# Substitutions in a minibinder against ribosomal silencing factor RsfS

The target is RsfS from an Acidobacteriota bacterium: MKMDTLKLALKSADDKKAHDCVALDISGIASFASRFLIVTGDSSRQNQAIADEIEKTLAGAGVRPEHVEGYRNAEWILLDYGDLVVHIFSRTARTYYDLERLWRDGRRLDVERLLADPAPGAAGQGARTAGGSGRKSAPGQG

The starting binder has 65 residues: MSKLEKLMEEAEKILSNMGSESAAEPLRYLLENLVDYAKEEDLDPEQEKQIERQIEYIKAILKKQ

The site on the target combines a strand surface carrying Trp76, Leu78 and His87, a loop running from Ile29 to Phe32, and a helical stretch bearing Tyr97 and Leu102, followed by Trp103. Charged target residues, including Glu69, Asp80, Arg104 and Asp105, accompany this largely hydrophobic patch. The binder meets it mainly with helices 2 and 3. All structures and binding outcomes described here are computed, not measured.

## Trial 1: L30F

The L30F variant is predicted to bind about as well as the starting design, which remains the running best. On binder helix 2, Leu30 lies against target Phe32, Trp76, Leu78, His87, Leu99 and Trp103. Phenylalanine keeps only Phe32 and Trp103 from that set and adds Phe36, while binder Gln54 and Tyr57 gain hydrogen bonds. The gains may offset the losses.

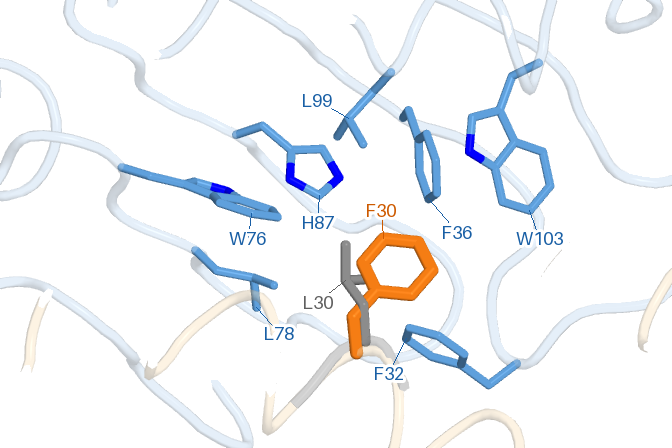
L30F, with the old side chain in gray, the new one in orange, and target residues including Phe32, Phe36 and Trp103 in blue. In every panel, a dashed line is a polar contact in that particular model; only those that persist from model to model count as bonds in the text.

## Trial 2: Q54L

Q54L seems to hurt predicted binding badly and is dropped. Gln54, on binder helix 3, rests against target Trp103. The leucine variant cannot be placed on the target with confidence, so there are no new contacts to interpret. One possibility is that this position needs glutamine's polar amide.

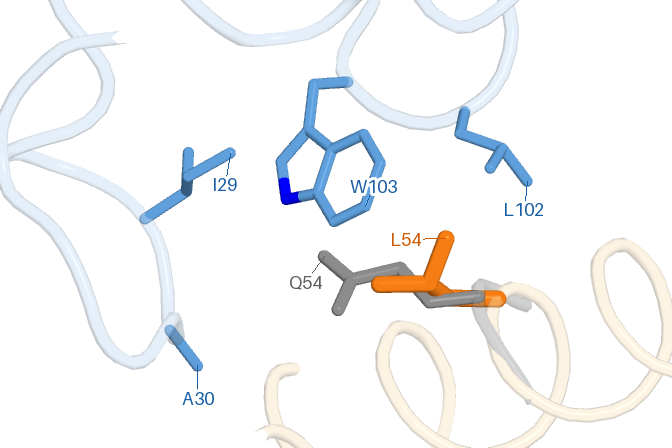
Q54L laid onto the earlier design's pose, with target Ile29, Ala30, Leu102 and Trp103.

## Trial 3: P26K

Following P26K, predicted binding is sharply reduced, so proline stays. Early in binder helix 2, Pro26 fits against target Glu69, Trp76 and Leu78. No reliable pose emerges for the variant. Although lysine could in principle pair with Glu69, a long, charged side chain probably makes a poor replacement for a compact ring on this mostly nonpolar surface.

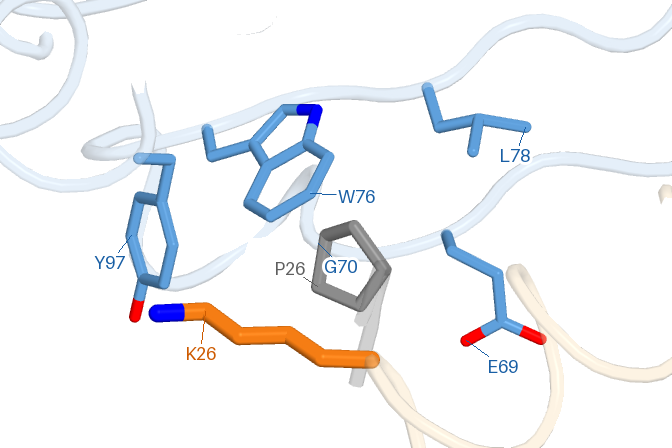
P26K superimposed on the earlier design's pose, near target Glu69, Trp76 and Leu78.

## Trial 4: I51V

When I51V is applied, binding is expected to stay much the same, and the running best is unchanged. Ile51, on binder helix 3, contacts target Ala30, which the shorter valine only grazes. Elsewhere, binder Leu34 gains target Trp103 and binder Tyr57 loses target Arg101. Close packing from position 51 appears dispensable.

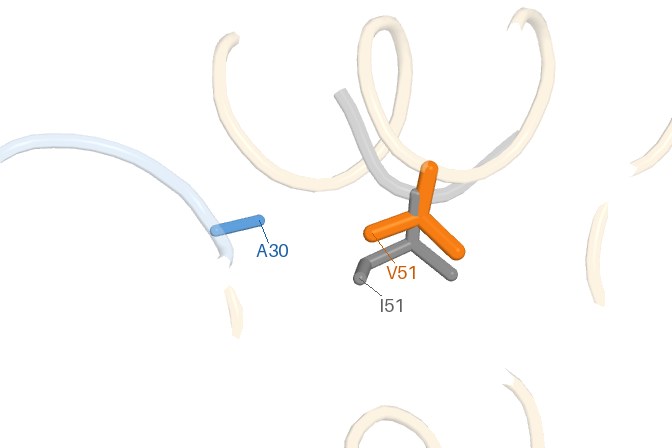
I51V beside target Ala30.

## Trial 5: A23F

All told, the A23F variant binds much like the running best in the prediction and is not kept. Ala23, in the binder loop before helix 2, hydrogen-bonds through its backbone to target Tyr97. Phenylalanine loses that bond and only brushes target Asn73 and Tyr97, so the large ring apparently finds no pocket to fill.

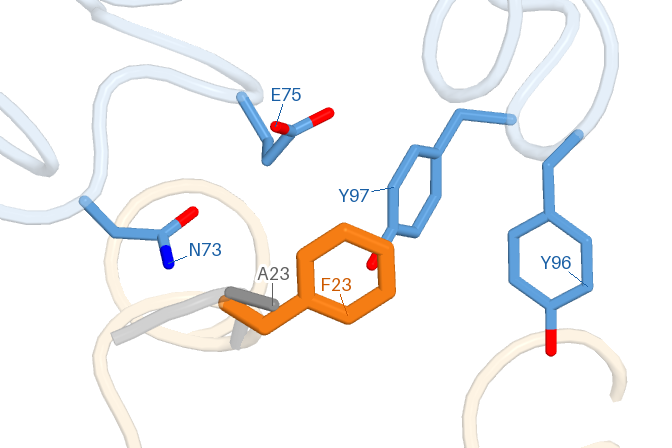
A23F with target Asn73, Glu75, Tyr96 and Tyr97.

## Trial 6: Y57E

Y57E seems to help predicted binding greatly, and the variant becomes the running best. Tyr57, on binder helix 3, hydrogen-bonds to the backbone of target Tyr97 and lies against Arg101 and Leu102. Glutamate keeps the Leu102 contact and forms a salt bridge with target Arg104.

That arginine sits close to binder Arg53, so the new negative charge plausibly eases a repulsion as well as adding an attraction. Other shifts may contribute. Binder Gln54 trades its packing against target Trp103 for a hydrogen bond to the Leu102 backbone, while binder Leu34 and Ile61 gain contact with Trp103 and Leu102, respectively.

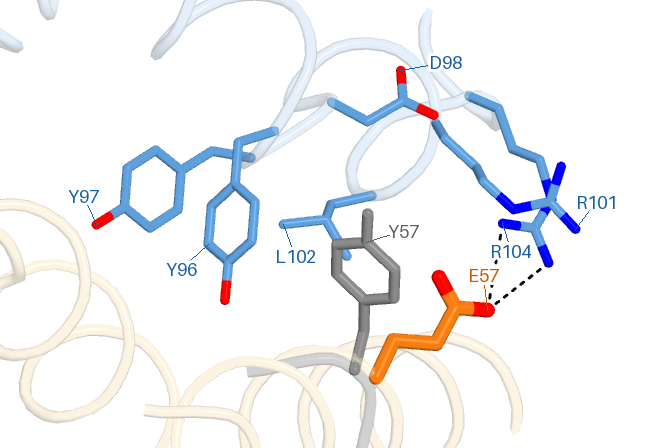
Y57E among target Tyr97, Arg101, Leu102 and Arg104.

## Trial 7: K49A

Following K49A, modelled binding is essentially unaltered, and the running best still carries Y57E alone. Neither lysine nor alanine at this position on binder helix 3 makes lasting contact with the target, which probably explains the result. Binder Ile61 and Gln65 pick up target Tyr96 without evident benefit.

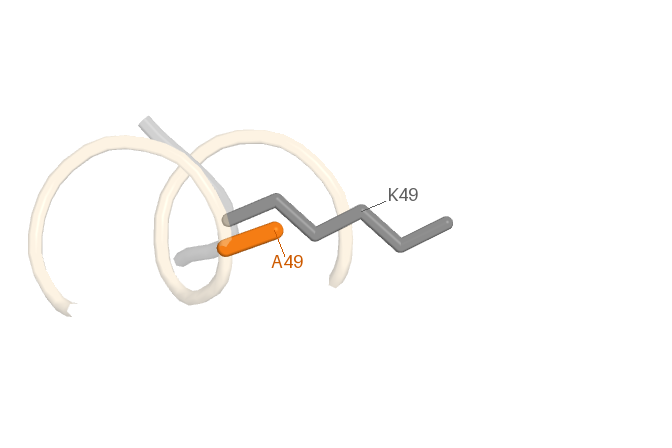
K49A, with no target residue near enough to be drawn.

## Trial 8: K64A

With K64A applied, predicted binding holds about level, and the substitution is left out. Lys64, in the binder's C-terminal tail, only skims target Tyr96, and alanine does the same. Binder Ile61 again gains contact with Tyr96, but the lysine itself appears to contribute little.

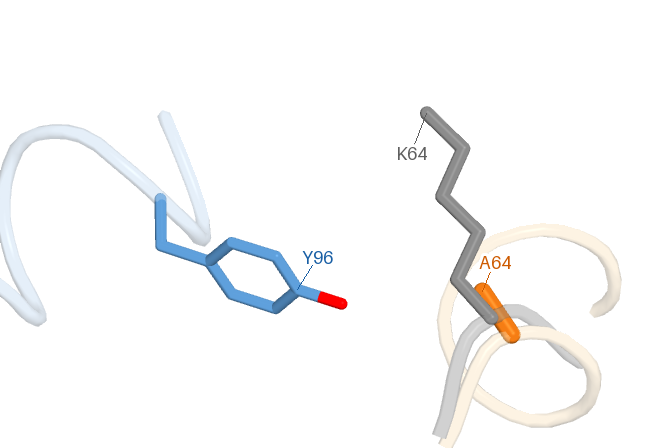
K64A next to target Tyr96.

## Trial 9: L27W

The L27W variant is predicted to bind far more weakly and is discarded. Leu27, on binder helix 2, sits against target Trp76 and Tyr97. Tryptophan keeps both and also reaches target Leu99 and Leu102, while binder Ile61 loses Leu102 and binder Gln54 returns to target Trp103. The bulky indole may crowd the interface and disturb helix 3: touching more residues need not mean fitting better.

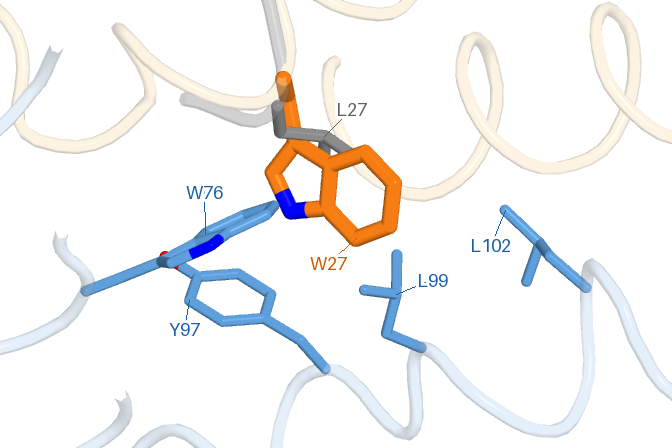
L27W with target Trp76, Tyr97, Leu99 and Leu102.

## Trial 10: N33K

N33K seems not to matter for computed binding and is not carried forward. Asn33, on binder helix 2, leans on target Phe32. Lysine preserves that contact and adds a salt bridge to target Asp80. The attraction may only just repay the cost of ordering a flexible side chain and displacing water from the charges.

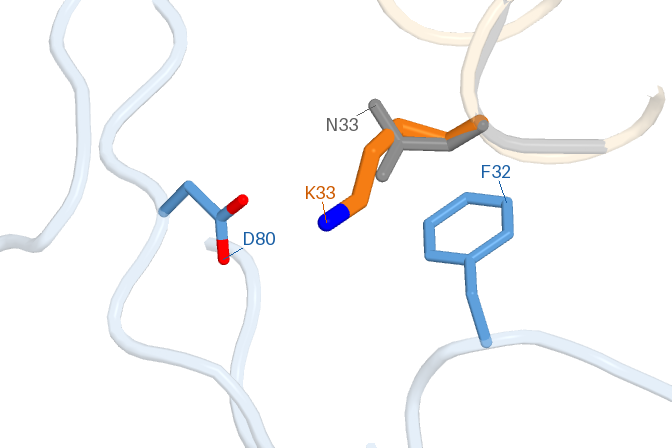
N33K with target Phe32 and Asp80.

## Trial 11: Y37T

After Y37T, predicted binding is about the same, so the running best stands. Tyr37, on binder helix 2, covers target Ala30, Ser31 and Phe32, whereas threonine reaches only Ser31. Binder Gln50 loses its hydrogen bond to Ala30 and binder Ile51 its packing there, but helix 3 gains contacts with target Tyr96, Arg104 and Asp105. This part of the interface seems able to rearrange at little cost.

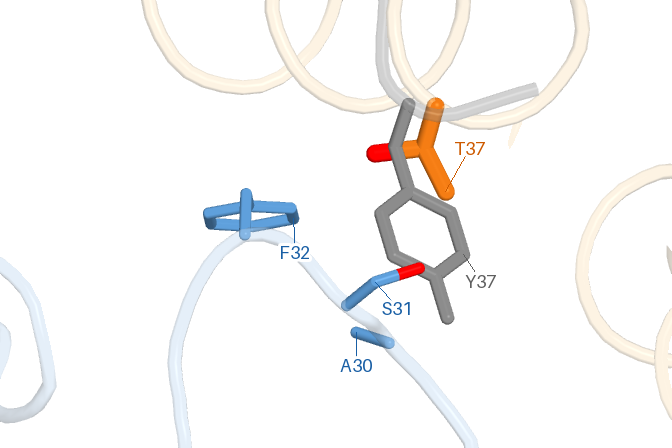
Y37T beside target Ala30, Ser31 and Phe32.

## Trial 12: Q47I

When Q47I is applied, binding is expected to change little, and glutamine is retained. On binder helix 3, Gln47 touches target Ala30, while isoleucine touches Ile29 instead. The hydrogen bond from binder Gln50 likewise moves from the backbone of Ala30 to that of Ile29. Binder Leu34 and Tyr37 lose target Phe32 as binder Ile61 engages target Tyr96, in what looks like an even exchange.

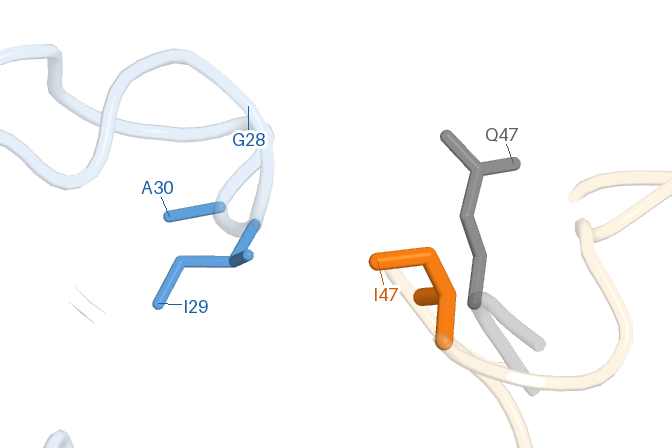
Q47I with target Gly28, Ile29 and Ala30.

## Trial 13: A24D

All told, the A24D variant is predicted to bind more strongly, and A24D joins Y57E in the running best. Ala24, at the start of binder helix 2, hardly reaches target Tyr97, whereas aspartate hydrogen-bonds to it. Binder Glu21 also gains a salt bridge with target Arg72, and binder Ile61 meets target Tyr96.

A carboxylate is a good acceptor for a tyrosine hydroxyl, making the new bond a likely source of the gain. Aspartate also generally suits the first turn of a helix.

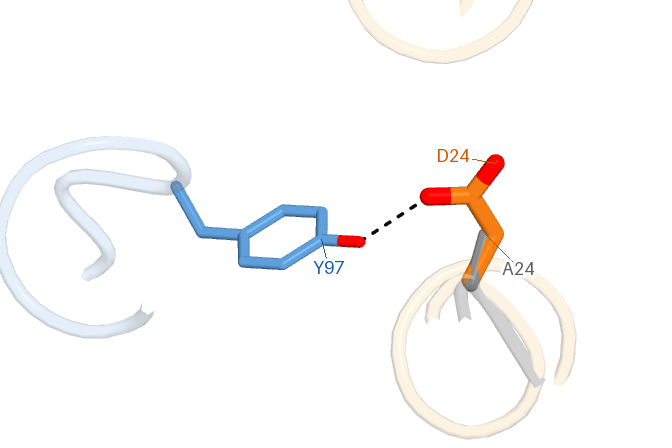
A24D beside target Tyr97.

## Trial 14: I61Q

I61Q appears to make little difference to predicted binding and is set aside. Ile61, late in binder helix 3, contacts target Tyr96, Tyr97 and Leu102. Glutamine stays against Tyr97 and hydrogen-bonds to the Tyr96 backbone, perhaps compensating for lost packing. The bridge between binder Glu21 and target Arg72 disappears, which suggests it is not essential.

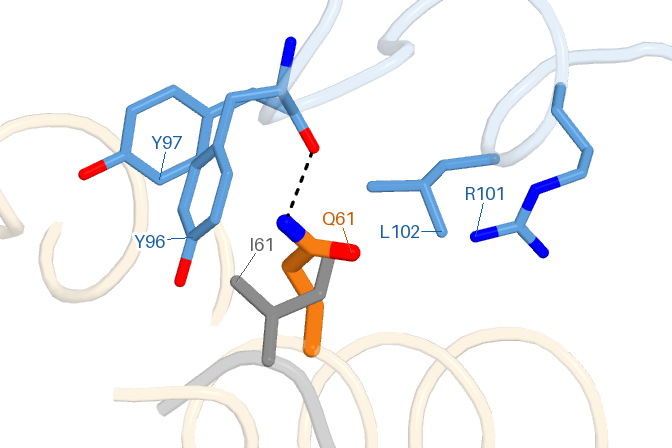
I61Q with target Tyr96, Tyr97, Arg101 and Leu102.

## Trial 15: A23P

Following A23P, computed binding is effectively unaltered, and alanine stays. Proline preserves the backbone hydrogen bond from this binder loop to target Tyr97, and no other contacts change. Since proline has no backbone NH, the bond presumably uses the carbonyl oxygen.

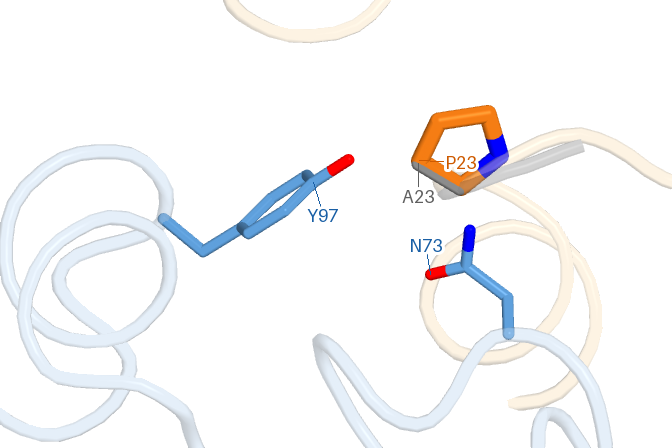
A23P with target Asn73 and Tyr97.

## Trial 16: L27V

With L27V, binding is expected to weaken, so the running best keeps leucine. Valine still touches target Trp76 and Tyr97, but binder Ala23 and Asp24 lose their hydrogen bonds to Tyr97, and binder Glu21 its salt bridge. Binder Ser22 and Glu25 instead bond to the target backbone at Asn73 and Gly70. The shorter, beta-branched side chain may shift the start of helix 2. Together with L27W, this suggests a narrow size preference.

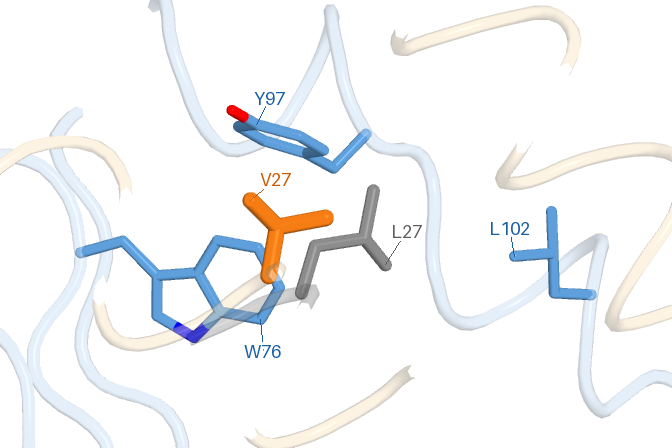
L27V with target Trp76, Tyr97 and Leu102.

## Trial 17: L30N

The L30N variant is predicted to bind more weakly and is not adopted. Binder Leu30 nestles among target Phe32, Trp76, Leu78, His87 and Trp103, and asparagine replaces that packing with a hydrogen bond to Trp103. Contacts also shift elsewhere: binder Tyr29 loses target His67, for example, while binder Glu40 bonds to target Ser31. Since phenylalanine is tolerated in the starting design, the likely problem is a small polar group in a hydrophobic pocket.

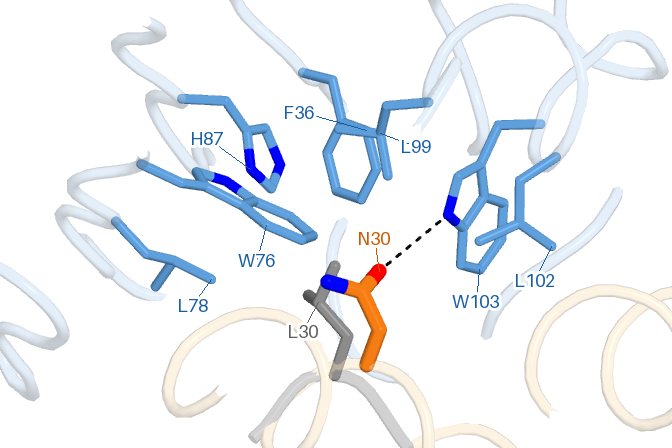
L30N among target Trp76, Leu78, His87 and Trp103.

## The overall best design

The best design carries A24D and Y57E: MSKLEKLMEEAEKILSNMGSESADEPLRYLLENLVDYAKEEDLDPEQEKQIERQIEEIKAILKKQ

It is predicted to bind far better than the starting design, and its interface is modelled with confidence.

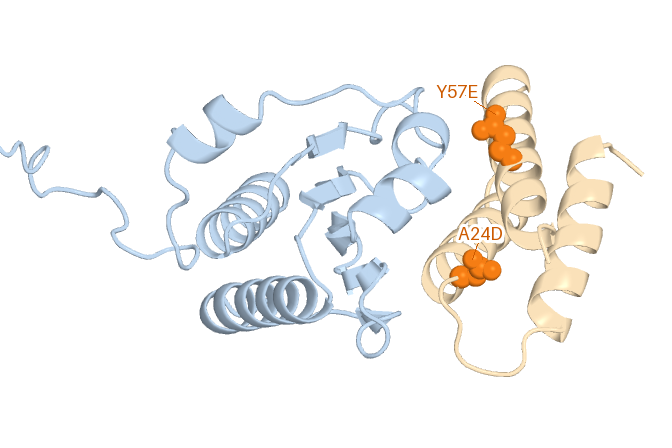
The final complex, with the target in pale blue, the binder in pale orange, and the A24D and Y57E side chains as orange spheres.

## What RsfS wants from a binder

The predictions favor a closely fitted hydrophobic core on binder helix 2: compact Pro26 against target Trp76 and Leu78, Leu27 against Trp76 and Tyr97, and a sizeable nonpolar residue, leucine or phenylalanine, at position 30. Around that core, they favor acidic binder side chains with specific partners, Glu57 for target Arg104 and Asp24 for target Tyr97. They also favor retaining binder Gln54, although leucine is the only alternative tried.

The binder changes to avoid, by these predictions, are lysine at 26, tryptophan or valine at 27, asparagine at 30 and leucine at 54. Positions 23, 33, 37, 47, 49, 51, 61 and 64 tolerate the substitutions tried but show no clear predicted gain, even where a new salt bridge or hydrogen bond forms.